# A minibinder at the strand edge of D-aminoacyl-tRNA deacylase

The target is D-aminoacyl-tRNA deacylase, an enzyme that removes D-amino acids from mischarged tRNAs.

Target sequence: MKLIIQRVKSAKMSVNNNFKCEINRGIVAYLGITHEDDIKDINYCVDKLIHLRIFDDENGKLNLSVQDIKGELLIVSNFTIYGNTKKGRRPDYLNSAPAEKAKKIYDLFVEKLSETDVPFKTGEFQQYMEIESINDGPINLIIES

Starting binder sequence: GRRQFIIAFGMDAEEVRRVAARLRERFKDLPGWTFDPNEELGLLFIAAPEDFDPERDGPAREEIRSFLAEQ

Folding the sequences together gives this model.
């Protein structure tokens, strides 16, 4: 499992060109799922996401997590399984086993994240999504299980 | 901080690379805009100019969005 994370001042998501949600200060996380991913990978990535010290304390040092600053998460996945090439169609044509497996792992990730005290927003399965963000830094990191 | 907009709509590695290359060619005369594919996750990262101004740069954003809709 892979997360591409960006520290943001704010982010907005639209689905099919309509506003869906926004976050203020926090993290946008772009989730990539593999065939081998299970609950162990989910637990590792959720724990890393909420505890990474990438926010400035009162002295300007990166000592605070998204949890410490009471920040927000925006979780994004296009529901494509990486590392095992799926032929190039939009998800709306793909009721295939790989897309359904990616959704199952995604839903478990969201469930695990909901057990934390960090507020978060999510996208829509098999929909066109645009995320507009204002980066903070930048700070761009990869979490990989 | 720099404004970005990220496109997520189920592109594979080849599609996101191809779309990014077409954007870079079509909009090569737009200073400060970048078009960066992430092939592994099928995402397209579009960065606006650091001095982004909605009135000045809004038309370019709409042209980019319209071009993407044709892909």
């Amino acid at each position: 499992m892979k997360l591409i994370i960006q520290r943001v001042k704010s982010a907005k998501m639209s689905v099919n060109n309509n506003f869906k949600c926004e976050i203020n200060r926090g993290i946008v996380a772009y989730l990539g799922i593999t065939h081998e991913d299970d609950i162990k990978d989910i637990n590792y990535c959720v724990d890393k996401l909420i505890h990474l010290r990438i926010f400035d304390d009162e002295n300007g040092k990166l000592n605070l997590s998204v949890q410490d600053i009471k920040g927000e998460l925006l979780i994004v996945s296009n529901f494509t399984i990486y590392g095992n090439t799926k032929k190039g169609r939009r998800p709306d044509y793909l009721n295939s086993a790989p897309a359904e497996k990616a959704k199952k792992i995604y839903d478990l990730f969201v469930e695990k994240l909901s057990e934390t005290d960090v507020p978060f927003k999510t996208g829509e399965f098999q929909q066109y999504m645009e995320i507009e963000s204002i980066n903070d830094g930048p700070i761009n990191l990869i979490i990989e299980s | 901080g720099r404004r970005q907009f990220i496109i997520a709509f189920g592109m594979d590695a080849e599609e996101v690379r191809r779309v990014a290359a077409r954007l870079r060619e079509r909009f090569k005369d737009l200073p400060g805009w970048t078009f960066d594919p992430n092939e592994e996750l099928g995402l397209l990262f579009i960065a606006a100019p650091e001095d982004f101004d909605p009135e000045r740069d809004g038309p370019a954003r709409e042209e980019i969005r319209s071009f993407l809709a044709e892909q």

All structures and effects on binding described here are a model's predictions, presumably reasonable but not measured.

The 71-residue binder lays its first strand alongside a strand of the target. Backbone hydrogen bonds join binder R2, Q4, I6 and A8 to target N135, S133, I131 and M129, respectively. Binder F5 rests against target E132, while binder R3 and R65 form salt bridges with target E132 and E130.

Nearby, binder I6, L43 and F45 gather around target Y30. A binder loop sets L41 against target I4, Y30 and G32 and pairs E40 with target K2. Each mutant is compared with the parent, meaning the best design up to that point.

## L41F

Predicted affinity after L41F stands above that of the parent. The phenylalanine keeps the loop leucine's contacts with target I4, Y30 and G32 and its backbone hydrogen bond to N78, and also reaches K2 and I81. The larger ring probably fills this mostly nonpolar patch better, although binder G42 loses its own backbone bond to target N78. L41F is carried forward.

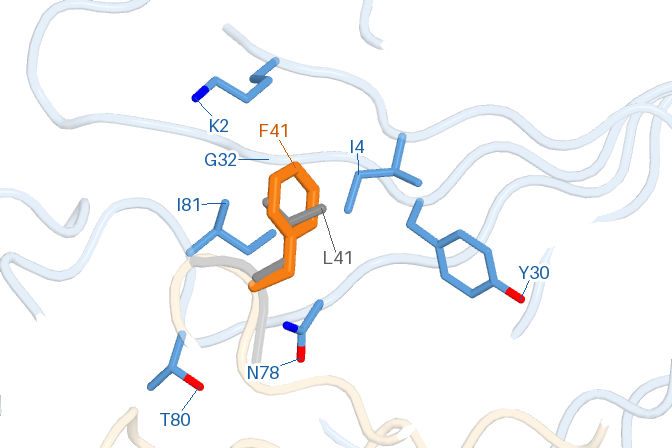
L41F beside target K2, I4, Y30, G32, N78 and I81, with the old side chain in gray, the new one in orange and target residues in blue. In every panel, a dashed line is a polar contact in that particular model; the text goes by what most predictions agree on, which may be fewer bonds.

## L43F

What L43F produces in the model is much weaker binding. The leucine, on the binder's third strand, lies against target Y30; the phenylalanine touches V76, S77 and N78 as well. The added contacts may reflect crowding in a space better sized for leucine, which is retained.

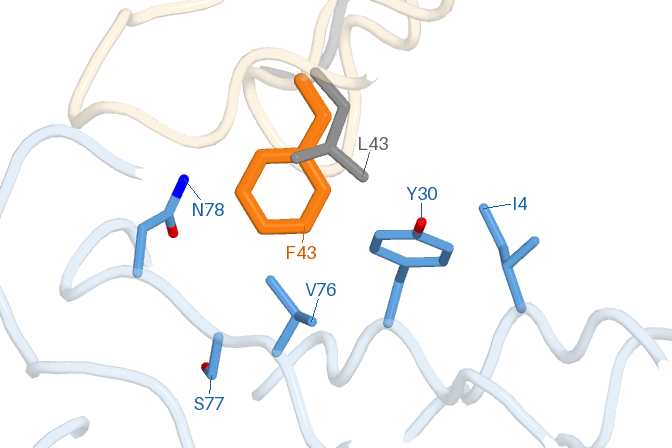
L43F with target Y30, V76, S77 and N78.

## F5R

Against the parent, the F5R mutant loses heavily on predicted affinity. F5, on the pairing strand, lies against target E132. Arginine might seem a natural partner for that glutamate, but the model can no longer place the binder reliably. The ring may supply packing, or support for the strand, that a flexible charged chain cannot.

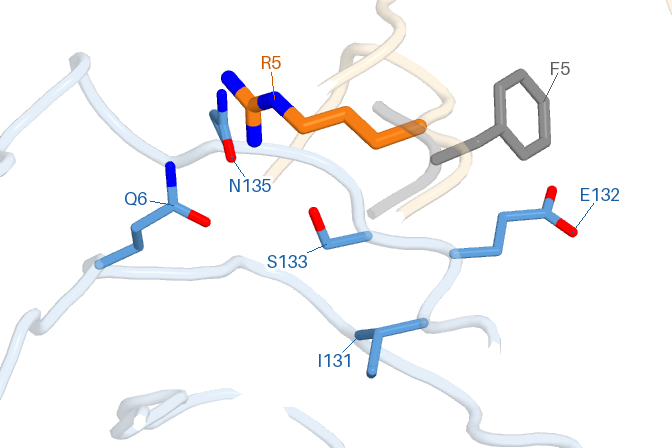
F5R overlaid on the parent's pose, near target I131, E132 and S133.

## R65Y

For R65Y, computed binding to the target is far lower. The parent's arginine reaches from the second helix to form a salt bridge with target E130, whereas the mutant has no dependable docked position. A rigid aromatic side chain seems poorly suited to meeting this carboxylate.

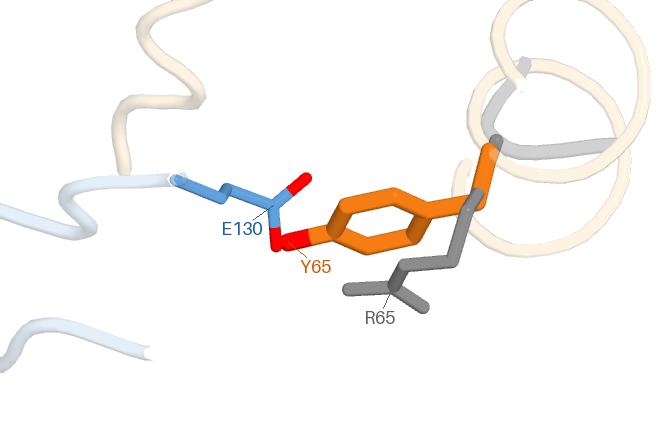
R65Y overlaid on the parent's pose, with target E130.

## E39Y

Expected affinity after E39Y falls below the parent's. This loop glutamate only grazes target T85, and the tyrosine finds no lasting partner. So faint a contact does little to explain the loss, and E39 stays.

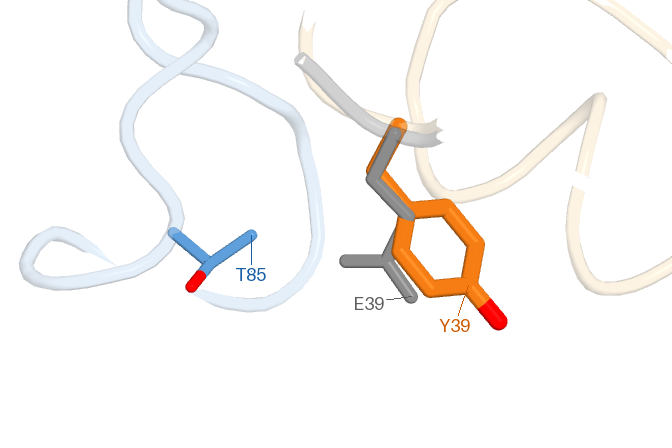
E39Y near target T85.

## I6T

I6T produces tighter binding in the prediction. The isoleucine, on the pairing strand, touches target Y30 and I131. Threonine gives up the side-chain contact with I131 but keeps the backbone bond to it, stays against Y30 and adds a hydrogen bond to that tyrosine. Binder Q4 also loses its packing against target N135.

Like isoleucine, threonine is β-branched and comfortable in a strand, and its hydroxyl plausibly accounts for the gain. The parent now carries L41F+I6T.

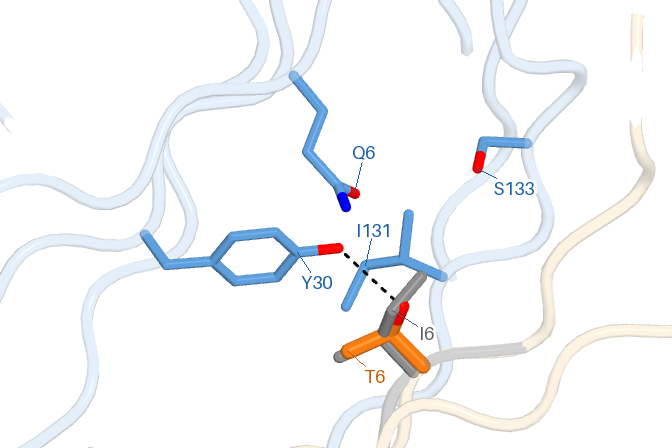
I6T with target Q6, Y30, I131 and S133.

## G42N

The G42N mutant roughly ties with the parent on modelled affinity. Glycine, on the third strand, only brushes target N78; asparagine restores the backbone hydrogen bond there and leans on T80. There appears to be room for a side chain, but these contacts bring no clear benefit and the substitution is not kept.

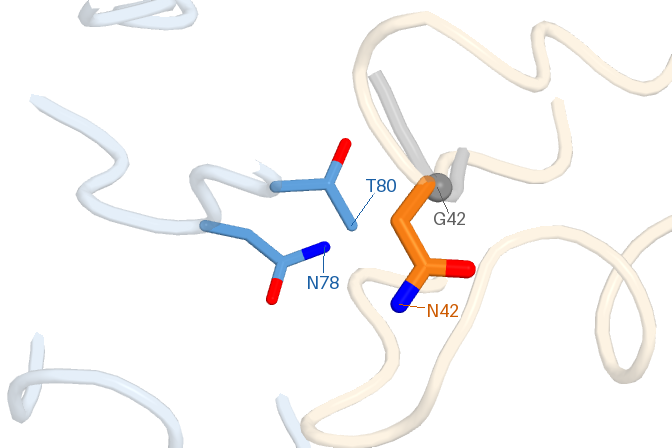
G42N beside target N78 and T80.

## R65Q

For R65Q, predicted binding holds about steady. The salt bridge to target E130 becomes a hydrogen bond from the glutamine. Set beside R65Y, this suggests that a flexible hydrogen-bond donor suffices and a positive charge is optional. The parent keeps its arginine.

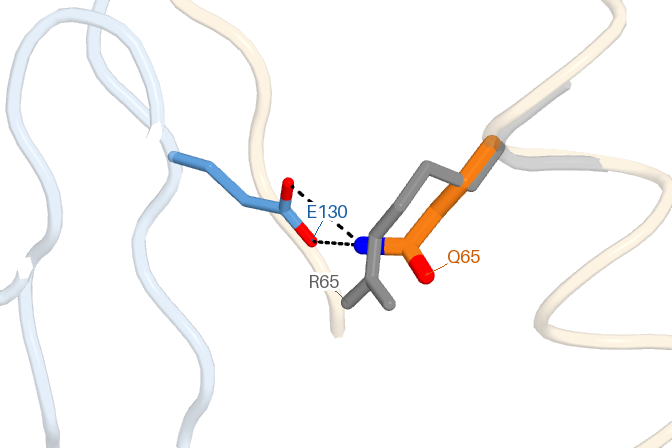
R65Q with target E130.

## L43Y

Computed affinity after L43Y stands far below that of the parent. Leucine here touches target Y30 and N78, but with tyrosine the model settles on no convincing complex. As with phenylalanine, an aromatic ring is probably too bulky for the space.

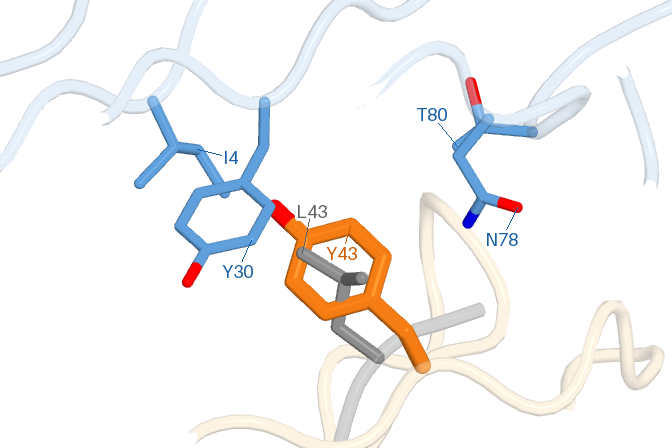
L43Y overlaid on the parent's pose, near target I4, Y30, N78 and T80.

## R3K+R65E

R3K+R65E leads to much weaker predicted binding. In the parent, R3 on the first strand pairs with target E132 and R65 with target E130; the mutant's placement is uncertain. Lysine preserves the charge at position 3, while glutamate at 65 would face a like charge. Repulsion is a plausible cause, though neither substitution is tested alone.

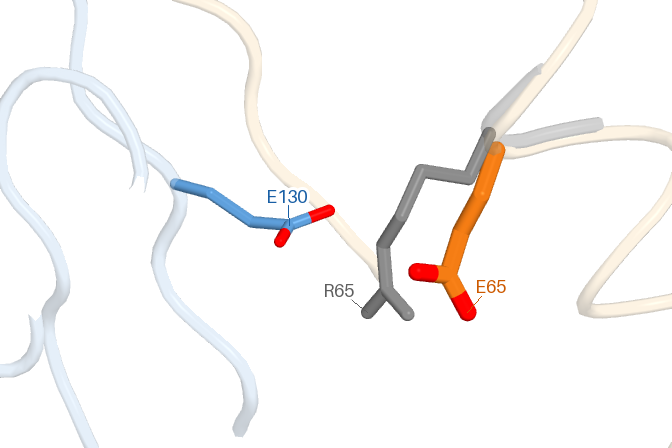
R65E from the double mutant, overlaid on the parent's pose, with target E130.

## F5V+E40R

Against the parent, F5V+E40R loses by a wide margin on expected affinity, and no reliable binding arrangement emerges. Valine removes the ring that lay against target E132. Arginine replaces a loop glutamate that touched target I81 and formed a salt bridge with K2, and would put one positive charge near another. Either change could be responsible.

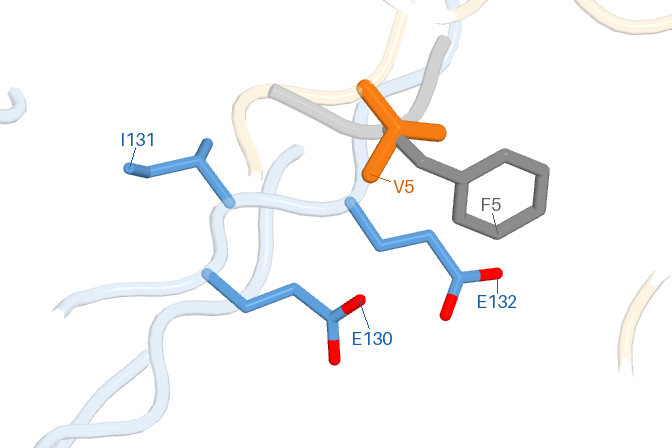
F5V from the double mutant, overlaid on the parent's pose, with target E130, I131 and E132.

## F9S+G42A

For F9S+G42A, modelled binding is higher. In the loop after the pairing strand, F9 has only a glancing contact with target Y128, whereas serine sits against it. A42 makes the backbone hydrogen bond to target N78, and binder F41 extends its contacts to target L3.

The smaller serine may let its loop settle, and alanine may steady the backbone beside F41. The credit cannot be divided, and G42N made the same N78 bond without a gain. Both substitutions join L41F+I6T in the parent.

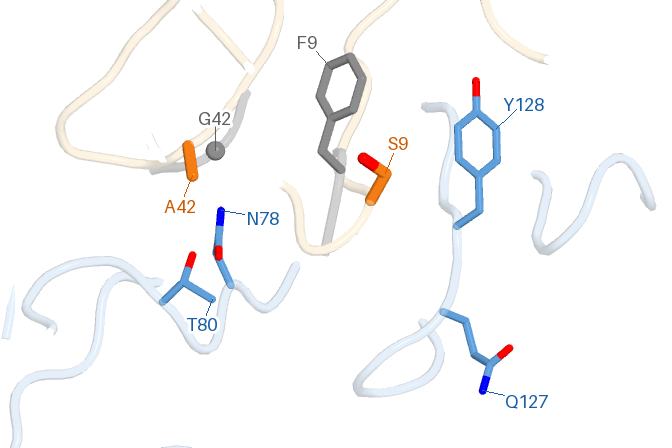
F9S+G42A with target N78, T80, Q127 and Y128.

## T6W

Predicted affinity after T6W drops far below the parent's. Position 6 loses its contacts with target Y30 and its backbone bond to I131; the tryptophan instead lies against E130 and E132, hydrogen bonding to E130.

The binder shifts as well. Backbone bonds now join binder R3 to target N135 and binder F5 to target S133, while binder R2 loses its bond to N135 and R3 its salt bridge with E132. The indole apparently cannot fit beside Y30 and pushes the strand out of its original register.

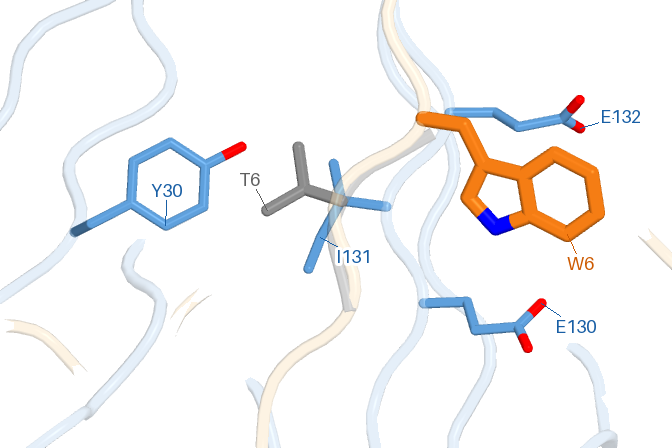
T6W with target Y30, E130, I131 and E132.

## N38L+L43F

What N38L+L43F produces is much weaker computed binding. On the binder's second strand, leucine turns the asparagine's marginal contact with target I4 into packing. F43 again reaches past target Y30 to V76, S77 and N78, and binder F41 loses touch with target L3. Crowding at 43 may contribute, but this mutant alone cannot apportion the loss.

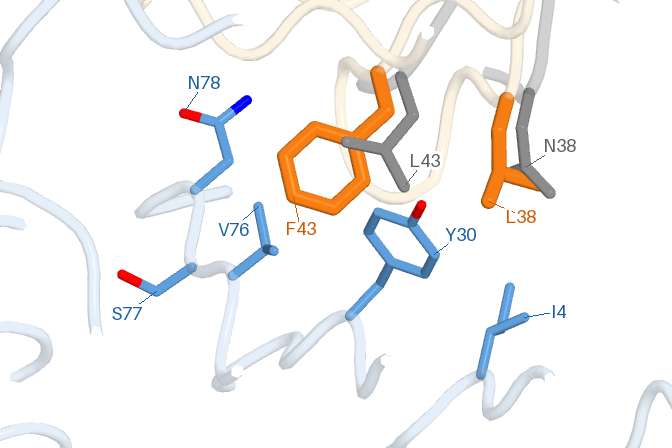
N38L+L43F with target I4, Y30, V76, S77 and N78.

## E62R

The E62R mutant is about even with the parent on predicted affinity. Neither residue at this position on the second helix makes persistent contact with the target, which probably explains why reversing the charge matters so little. E62 is retained.

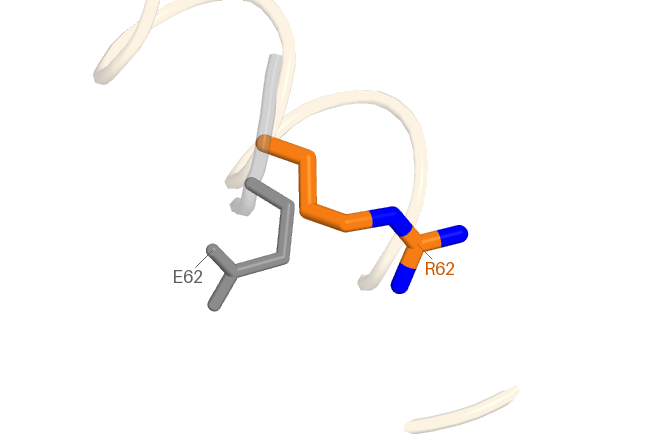
E62R, with no target residue close enough to be drawn.

## D12A

For D12A, expected binding is essentially unchanged. Neither aspartate nor alanine in this loop engages the target consistently. Binder F41 picks up a contact with target L31, to no evident advantage, and the substitution is not adopted.

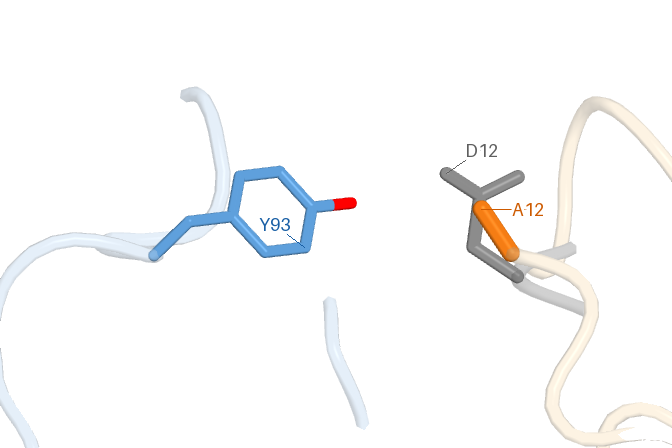
D12A with target Y93.

## L43F on the current parent

Modelled affinity after L43F stands below that of the parent. The ring once more adds target V76, S77 and N78 to the leucine's contact with Y30, and binder F41 gains target L31. The penalty is milder than for N38L+L43F on this same parent, which suggests that N38L carries a cost of its own in that pair.

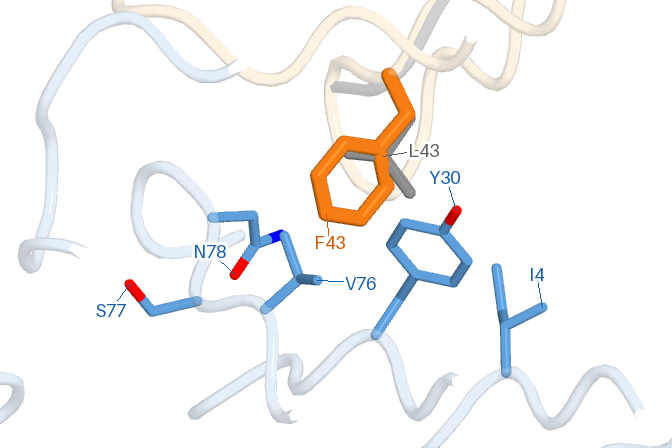
L43F with target I4, Y30, V76, S77 and N78.

## The resulting design

The best design is I6T+F9S+L41F+G42A. It is predicted to bind far better than the starting design, and its interface is modelled with confidence.

Final binder sequence: GRRQFTIASGMDAEEVRRVAARLRERFKDLPGWTFDPNEEFALLFIAAPEDFDPERDGPAREEIRSFLAEQ

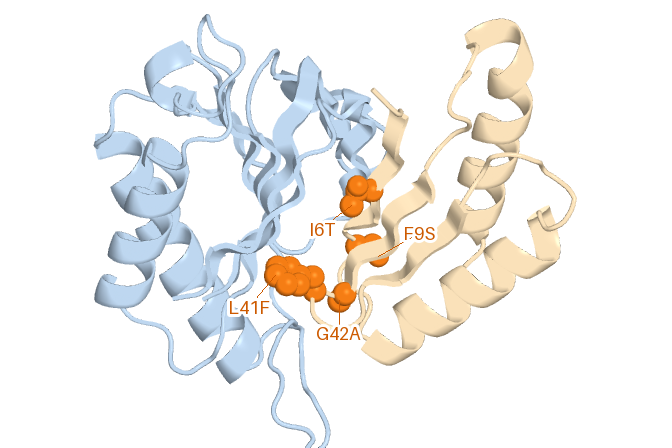
The whole final complex, with the target in pale blue, the binder in pale orange and side chains that differ from the start as orange spheres.

## What the target asks of a binder

The predictions favor a strand paired in register with target M129 to N135, through the backbone of binder positions 2, 4, 6 and 8. Along it, they prefer phenylalanine to arginine at 5, and a compact side chain at 6, best of all a threonine that can hydrogen bond to target Y30.

Around Y30, the preferred size depends on position. Phenylalanine at binder 41 spreads over the patch formed with target K2, L3, I4, G32 and I81, while leucine at 43 sits against Y30 along with F45. Serine at 9 and alanine at 42, near target Y128 and N78, are favored as a pair.

The favored design also complements the target's charges: binder R3 meets E132, binder R61 and R65 meet E130, and binder E40 meets K2. Glutamine serves about as well at 65, and positions 12 and 62, which make no lasting contact, tolerate the changes tried.

The predictions argue against tryptophan at 6, aromatic rings at 43, and tyrosine at 39 or 65. Less certainly, since the evidence comes from double mutants, they discourage leucine at 38 and like charges facing target E130 or K2. Touching more of this target does not by itself improve predicted binding.